Interviewer: What is the target, and where does the binder sit?

Designer: It is a VOC domain-containing protein from Actinomycetes, and the site is mainly one helix and the loop after it. All structures and outcomes here are computer predictions, not measurements.

Interviewer: The target sequence is: MIGTLRAYALDCPDPVALAGFYAELVGGKIDDEDDEWVELVRDQGPTLAFQRVEGFRAPAWPTQDAPQQAHIDIGVTDIDAAQAQVLALGATLLEDWDGTKGWRVFADPAGHPFCLCAC

The starting binder is: GDYLYPKRAYKYFEDNDNEYLVITEYYLKDDGKYRVAQDNYKNGDLIQSYKSEWYDANDYFPKFFFLQ

Computed backbone of the complex, before any changes:
Amino acid sequence: MIGTLRAYALDCPDPVALAGFYAELVGGKIDDEDDEWVELVRDQGPTLAFQRVEGFRAPAWPTQDAPQQAHIDIGVTDIDAAQAQVLALGATLLEDWDGTKGWRVFADPAGHPFCLCAC
Amino acid sequence: GDYLYPKRAYKYFEDNDNEYLVITEYYLKDDGKYRVAQDNYKNGDLIQSYKSEWYDANDYFPKFFFLQ
């Protein structure tokens, strides 16, 4: 083992705003001392980080014109209630749920795809 | 309808070939329950429409729902 996983970073136009969205979803404490690199520090697991990018372009879903490279999966106990909550926080529903999957796909406020998964 | 005051947010974005408009409405009743609706348009056409059940807003009242 060479090192430890310290952080996972998302590029975005407004790091403080995006950190706020994920703080509501997964908790943690926002460290915004640097407005170019904002961290959401959680008690367990790696820090989520948000890097400001001028002219940021969101990845596409599901097309390959600007494909996503990775996405966050968030486990929830009541996926219907969680869907309403994330939409109220500024997410966008990307797919209709077909009743057979244990997950639903959204775009966060910066446009990154993420999933809510029924645990 | 059965709501006190709707708040509305608009999000517009493009990819290489398409324009998207997302309209999110947030409904709050006097008893402290909320409902969210979201309509997604692609190139002016409604492609998806969603309306939630009613949920208690006490702990998750989305006051920042309209942060743009």

We begin with Tyr34Trp, on the binder's third strand, where tyrosine only grazes target Ala84 and Gln85. Does it cost any predicted binding?

Designer: No, it gains, and becomes the current lead. Tryptophan packs against both residues, probably because its larger ring bridges the gap to the helix.

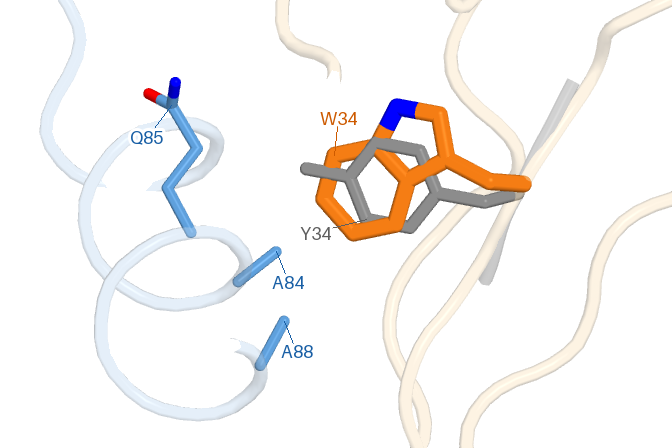
Tyr34Trp near Ala84, Gln85 and Ala88, with the old side chain gray, the new orange and target residues blue. The close-ups each come from a single predicted structure, whose polar contacts are dashed; some don't hold up in repeat predictions, and the text doesn't count them.

Interviewer: Loop residue Tyr60 rests on target Ala81 and Gln85, with a backbone hydrogen bond to the latter. How does Tyr60Phe alter predicted recognition?

Designer: It is essentially unchanged, so the lead stays. Phenylalanine packs on target Gln85 and Leu89, and binder Lys63 gains a salt bridge to target Glu24. The hydroxyl seems dispensable.

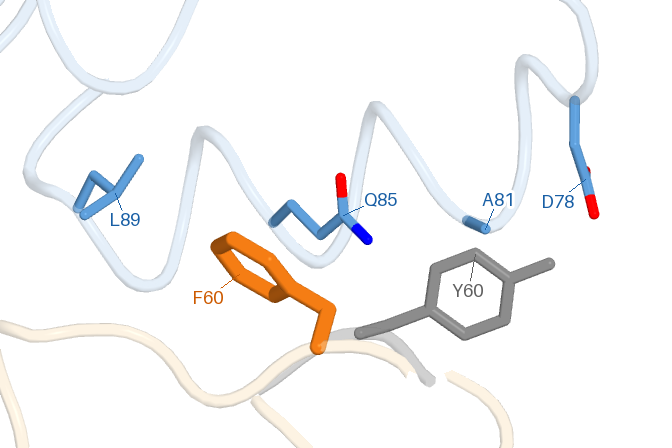
Tyr60Phe beside target Ala81, Gln85 and Leu89.

Interviewer: Next is Asp15Ser+Tyr60Ile. Asp15, in another loop, lies near the like charge of target Asp65. Does the pair help or harm?

Designer: Neither, really, in the prediction, and we keep the lead. Serine removes that likely repulsion, while isoleucine still covers target Ala81 and Gln85, suggesting position 60 can manage without a ring.

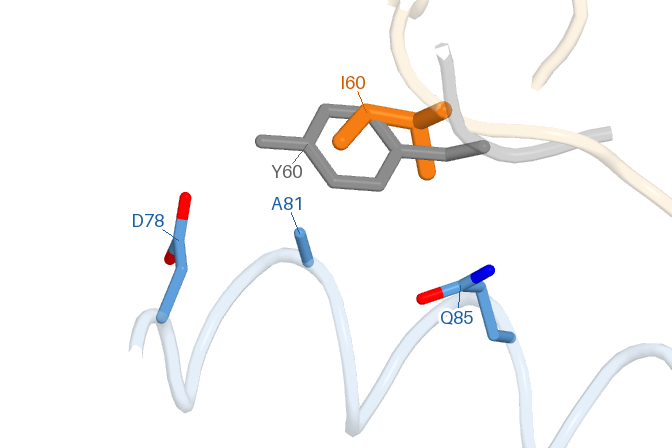
Tyr60Ile beside target Asp78, Ala81 and Gln85.

Interviewer: Tyr50, on the fourth strand, touches target Gln83 and Leu87, and Phe65, in the binder's helix, touches target Ala88. Does Tyr50Phe+Tyr60Gln+Phe65Leu hold on as well?

Designer: No, predicted binding is far weaker, with no reliable placement. Three aromatic contacts change together, so none can take the blame alone.

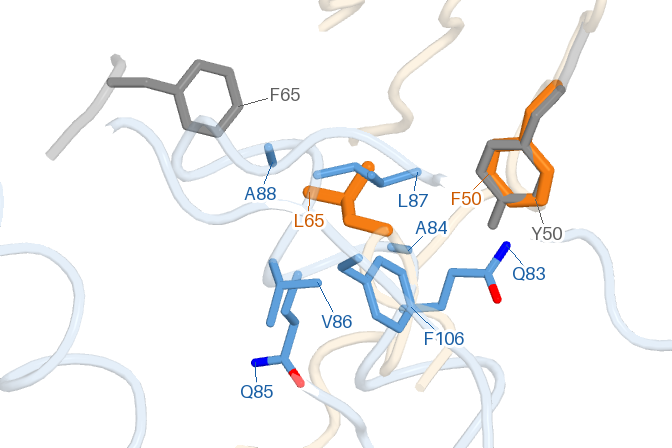
Phe65Leu and Tyr50Phe near target Gln83, Leu87 and Ala88.

Interviewer: Glu25Leu+Lys51Glu changes two strand residues without steady target contacts. Is there a predicted cost?

Designer: No, binding improves, and this becomes the lead. Neither new residue makes steady contact, but the binder shifts. Its Leu21 replaces Val22 against target Thr92, and its Gln38 packs on target Leu93 and Trp97 while losing a hydrogen bond to Ala91. The effect looks indirect, and the contacts don't reveal its cause.

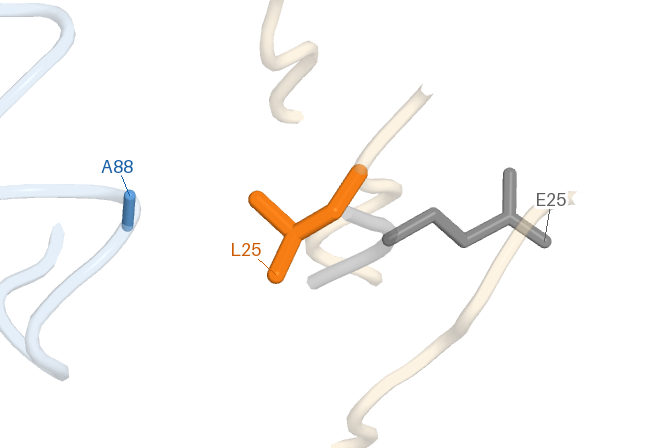
Glu25Leu with target Ala88.

Interviewer: Lys63, in the binder's helix, just brushes target Glu24 and Leu89. What does Lys63Phe do to recognition?

Designer: Predicted recognition worsens sharply, leaving no dependable pose. Such light contacts hardly explain that, though a charged side chain may suit this spot near an acid better than a greasy ring.

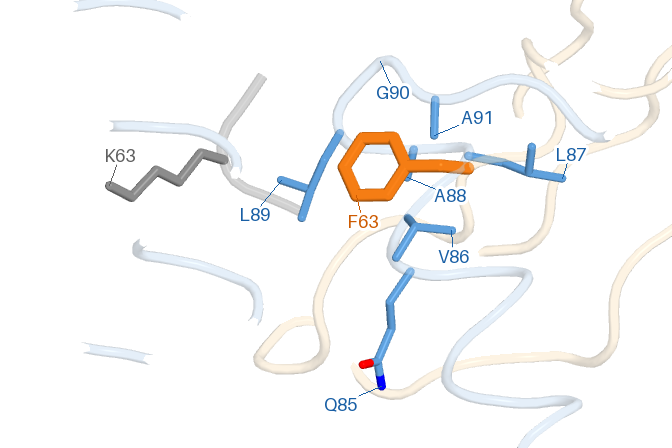
Lys63Phe near target Ala88, Leu89 and Gly90.

Interviewer: Now Pro6Ile+Val36Ile+Gln48Ser, all on strands. Pro6 has no steady partner, Val36 touches target Ala84 and Leu87, and Gln48 packs against and hydrogen-bonds to target Trp97. Plainly, help or harm?

Designer: It helps predicted binding, and all three carry forward. Ile36 also reaches target Ala88, and binder Tyr50 picks up target Leu93. Ile6 has no steady contact, Ser48 skims target Asp96, and several Trp97 contacts disappear. Fuller hydrophobic packing on the helix is a plausible reason, but no swap is isolated.

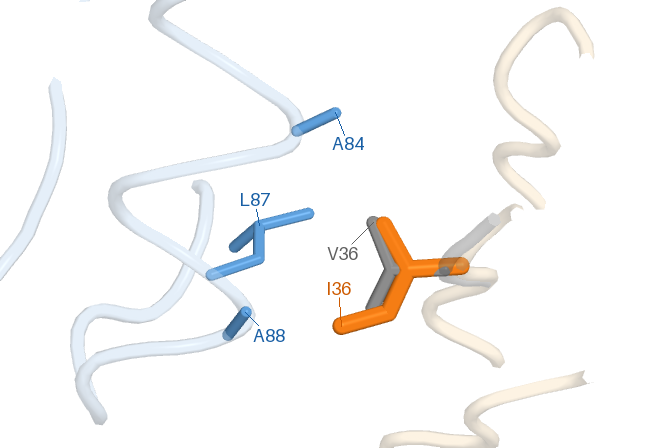
Val36Ile beside target Ala84, Leu87 and Ala88.

Interviewer: Trp34 covers target Ala84 and Gln85. Gln38, on the same strand, packs on target Thr92 and Leu93 and hydrogen-bonds to the Leu93 backbone. Does Trp34Leu+Gln38Tyr keep its grip?

Designer: No, the modelled hold is far poorer, with no convincing pose. Leucine may be too short, and tyrosine may be unable to replace the amide's hydrogen bond.

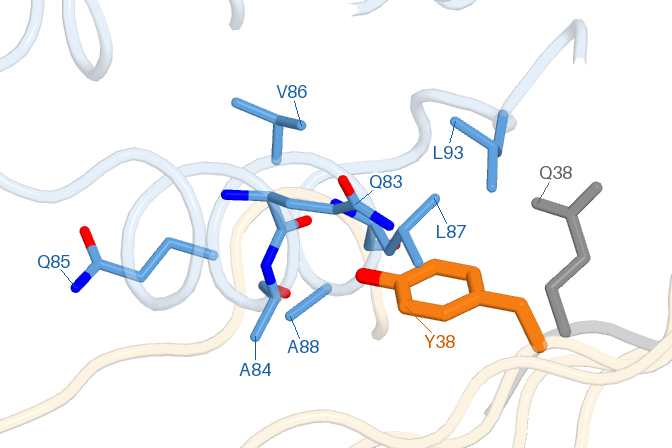
Gln38Tyr near target Leu87 and Leu93.

Interviewer: Ile36 sits against target Ala84, Leu87 and Ala88. Does Ile36Lys cost anything?

Designer: Yes, a great deal of predicted binding, and the placement becomes uncertain. Lysine would probably bury an unpartnered charge in that nonpolar patch.

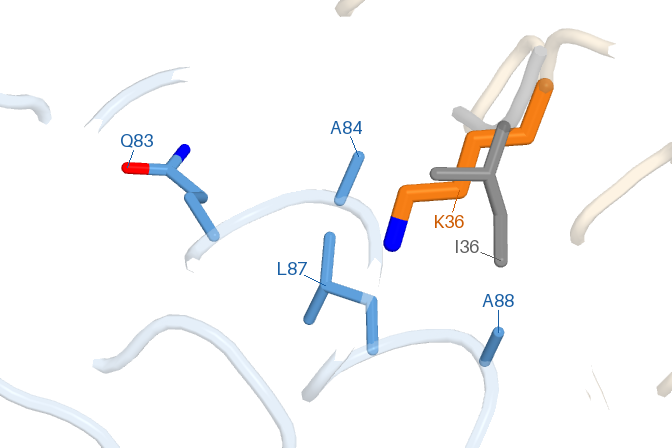
Ile36Lys facing target Ala84, Leu87 and Ala88.

Interviewer: Ile36Leu+Tyr50Glu changes that position again, along with the ring lying on target Gln83, Leu87 and Leu93. How does recognition respond?

Designer: It is predicted to be much worse, without a trustworthy pose. Glutamate beside two leucines is a likely culprit, although the different branching at 36 could also matter.

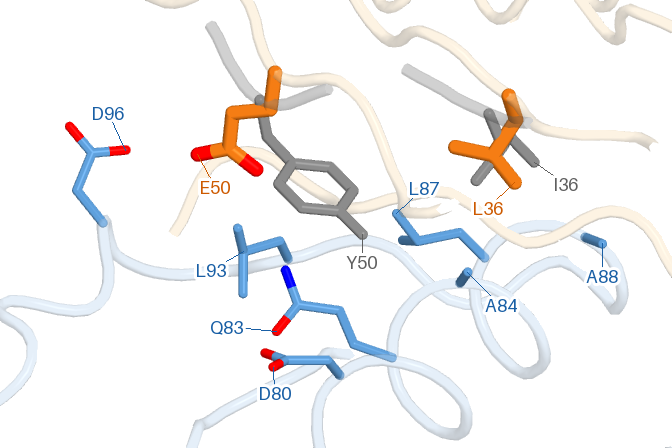
Tyr50Glu and Ile36Leu near target Gln83, Leu87 and Leu93.

Interviewer: Phe65 rests on target Ala88, which the terminal Gln68 barely reaches. Does Phe65Leu+Gln68Thr help or harm?

Designer: It harms predicted binding greatly. Leucine moves to target Leu89, threonine makes no steady contact, and binder Tyr55 loses its hydrogen bonds to the backbone of target Asp80 and Ala81. The ring may help seat the wider interface.

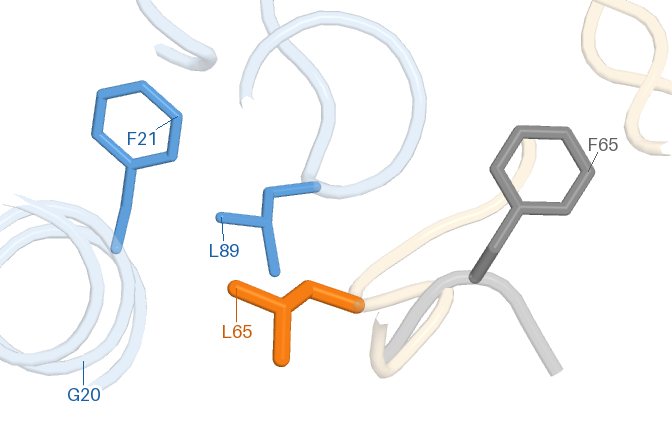
Phe65Leu with target Gly20, Phe21 and Leu89.

Interviewer: Lys11, on the first strand, hydrogen-bonds to the backbone of target Gly90 and touches Thr92. Asp15 now forms a salt bridge with target Arg57. Does Lys11Met+Asp15Tyr hold as well?

Designer: No, far less well in the prediction, and no pose is credible. Methionine cannot donate that hydrogen bond and tyrosine lacks the charge, so either loss could matter.

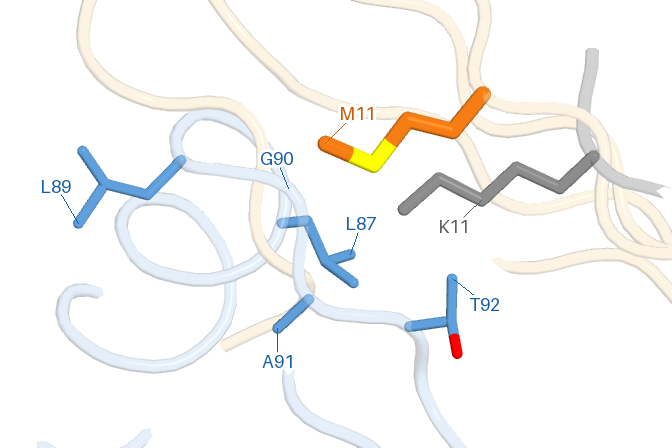
Lys11Met near target Gly90, Ala91 and Thr92.

Interviewer: Gln38Asn+Phe64Trp changes the Leu93 backbone's partner and a helix residue packed on target Glu24 and Leu89. Any cost?

Designer: Yes, predicted binding drops steeply, with no settled placement. Asparagine may fall short of the backbone, or tryptophan may crowd its site.

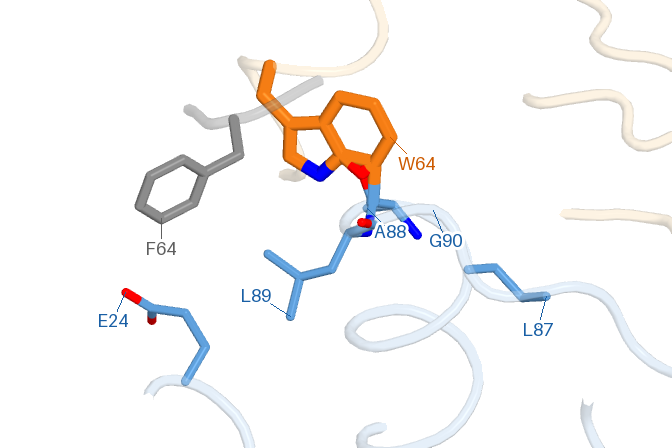
Phe64Trp near target Glu24 and Leu89.

Interviewer: Asp15Glu+Phe65Lys revisits the partners of target Arg57 and Ala88. What happens to recognition?

Designer: Modelled recognition falls a long way. Glutamate keeps the charge but loses the salt bridge, and lysine scarcely meets Ala88. Since Ser15 was tolerated in an earlier lead, I suspect the missing ring more, though the binder has shifted since.

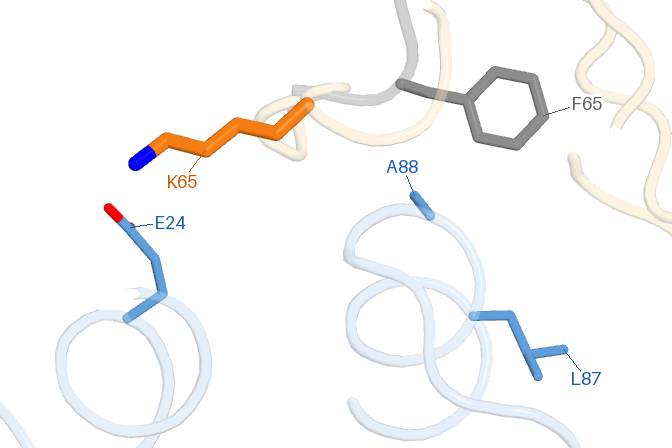
Phe65Lys near target Glu24, Leu87 and Ala88.

Interviewer: Leu21, on the second strand, packs on target Thr92, and Trp34 on target Ala84 and Gln85. Does Leu21Asp+Trp34Leu help or harm?

Designer: It does severe harm to predicted binding, and no clear pose emerges. Both swaps probably remove packing. Leu34 has fared badly twice, but never alone.

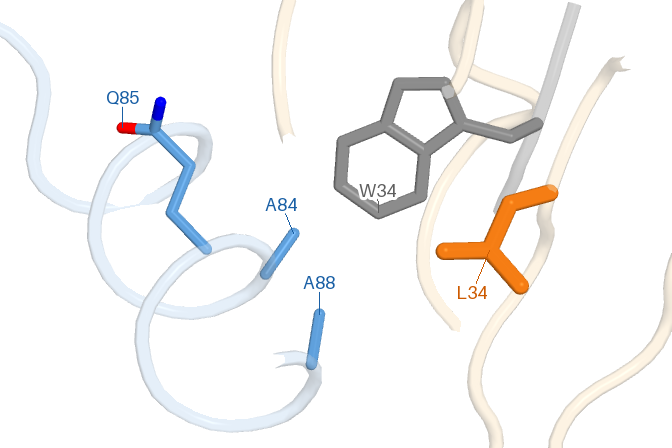
Trp34Leu beside target Ala84, Gln85 and Ala88.

Interviewer: Consider Ser52Thr+Tyr55Ala+Phe64Leu. Loop residue Ser52 grazes target Ala84, Tyr55 packs on Ala81 and Ala84 alongside its backbone hydrogen bonds, and Phe64 meets target Glu24 and Leu89. Does the hold survive?

Designer: No, it is predicted to be far weaker, with the pose in doubt. Losing two rings and Tyr55's hydrogen bonds is the likely reason.

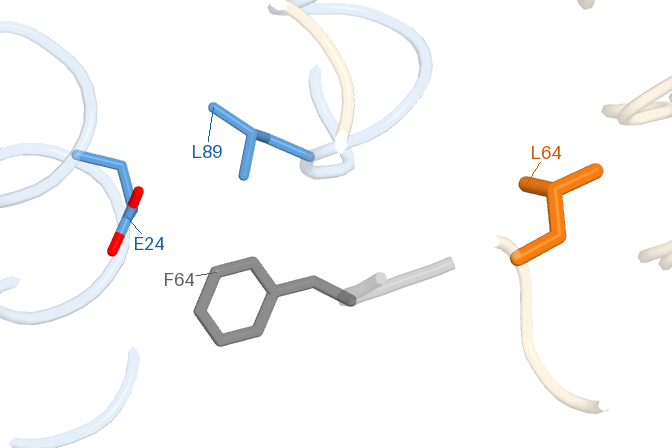
Phe64Leu near target Glu24 and Leu89.

Interviewer: Which design comes out best?

Designer: The one carrying Pro6Ile+Glu25Leu+Tyr34Trp+Val36Ile+Gln48Ser+Lys51Glu. It is predicted to bind far better than the start, with a confidently modelled interface.

Its sequence is: GDYLYIKRAYKYFEDNDNEYLVITLYYLKDDGKWRIAQDNYKNGDLISSYESEWYDANDYFPKFFFLQ

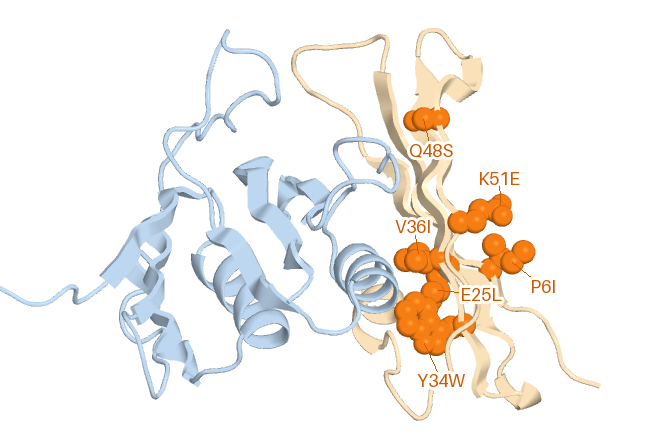
The final complex, with the target pale blue, the binder pale orange and side chains that differ from the start as orange spheres.

Interviewer: So what does this target want from a binder?

Designer: The predictions favor hydrophobic cover over the target helix, especially Ala84, Leu87 and Ala88. On the binder, that means a large ring at 34, isoleucine at 36, and aromatics at 50, 55, 64 and 65. They also favor side chains that hydrogen-bond to exposed target backbone: Lys11 to Gly90, Gln38 to Leu93, and Tyr55 to Asp80 and Ala81. Binder Leu21 covers target Thr92, and binder Asp15 pairs with target Arg57. Position 60 tolerated phenylalanine or isoleucine in an earlier lead.

The predictions disfavor lysine at 36 and phenylalanine at 63, each tested alone. Less certainly, because those swaps came in groups, they argue against shrinking the core rings, putting other charges on the nonpolar surface, or changing the reach of the hydrogen-bonding side chains.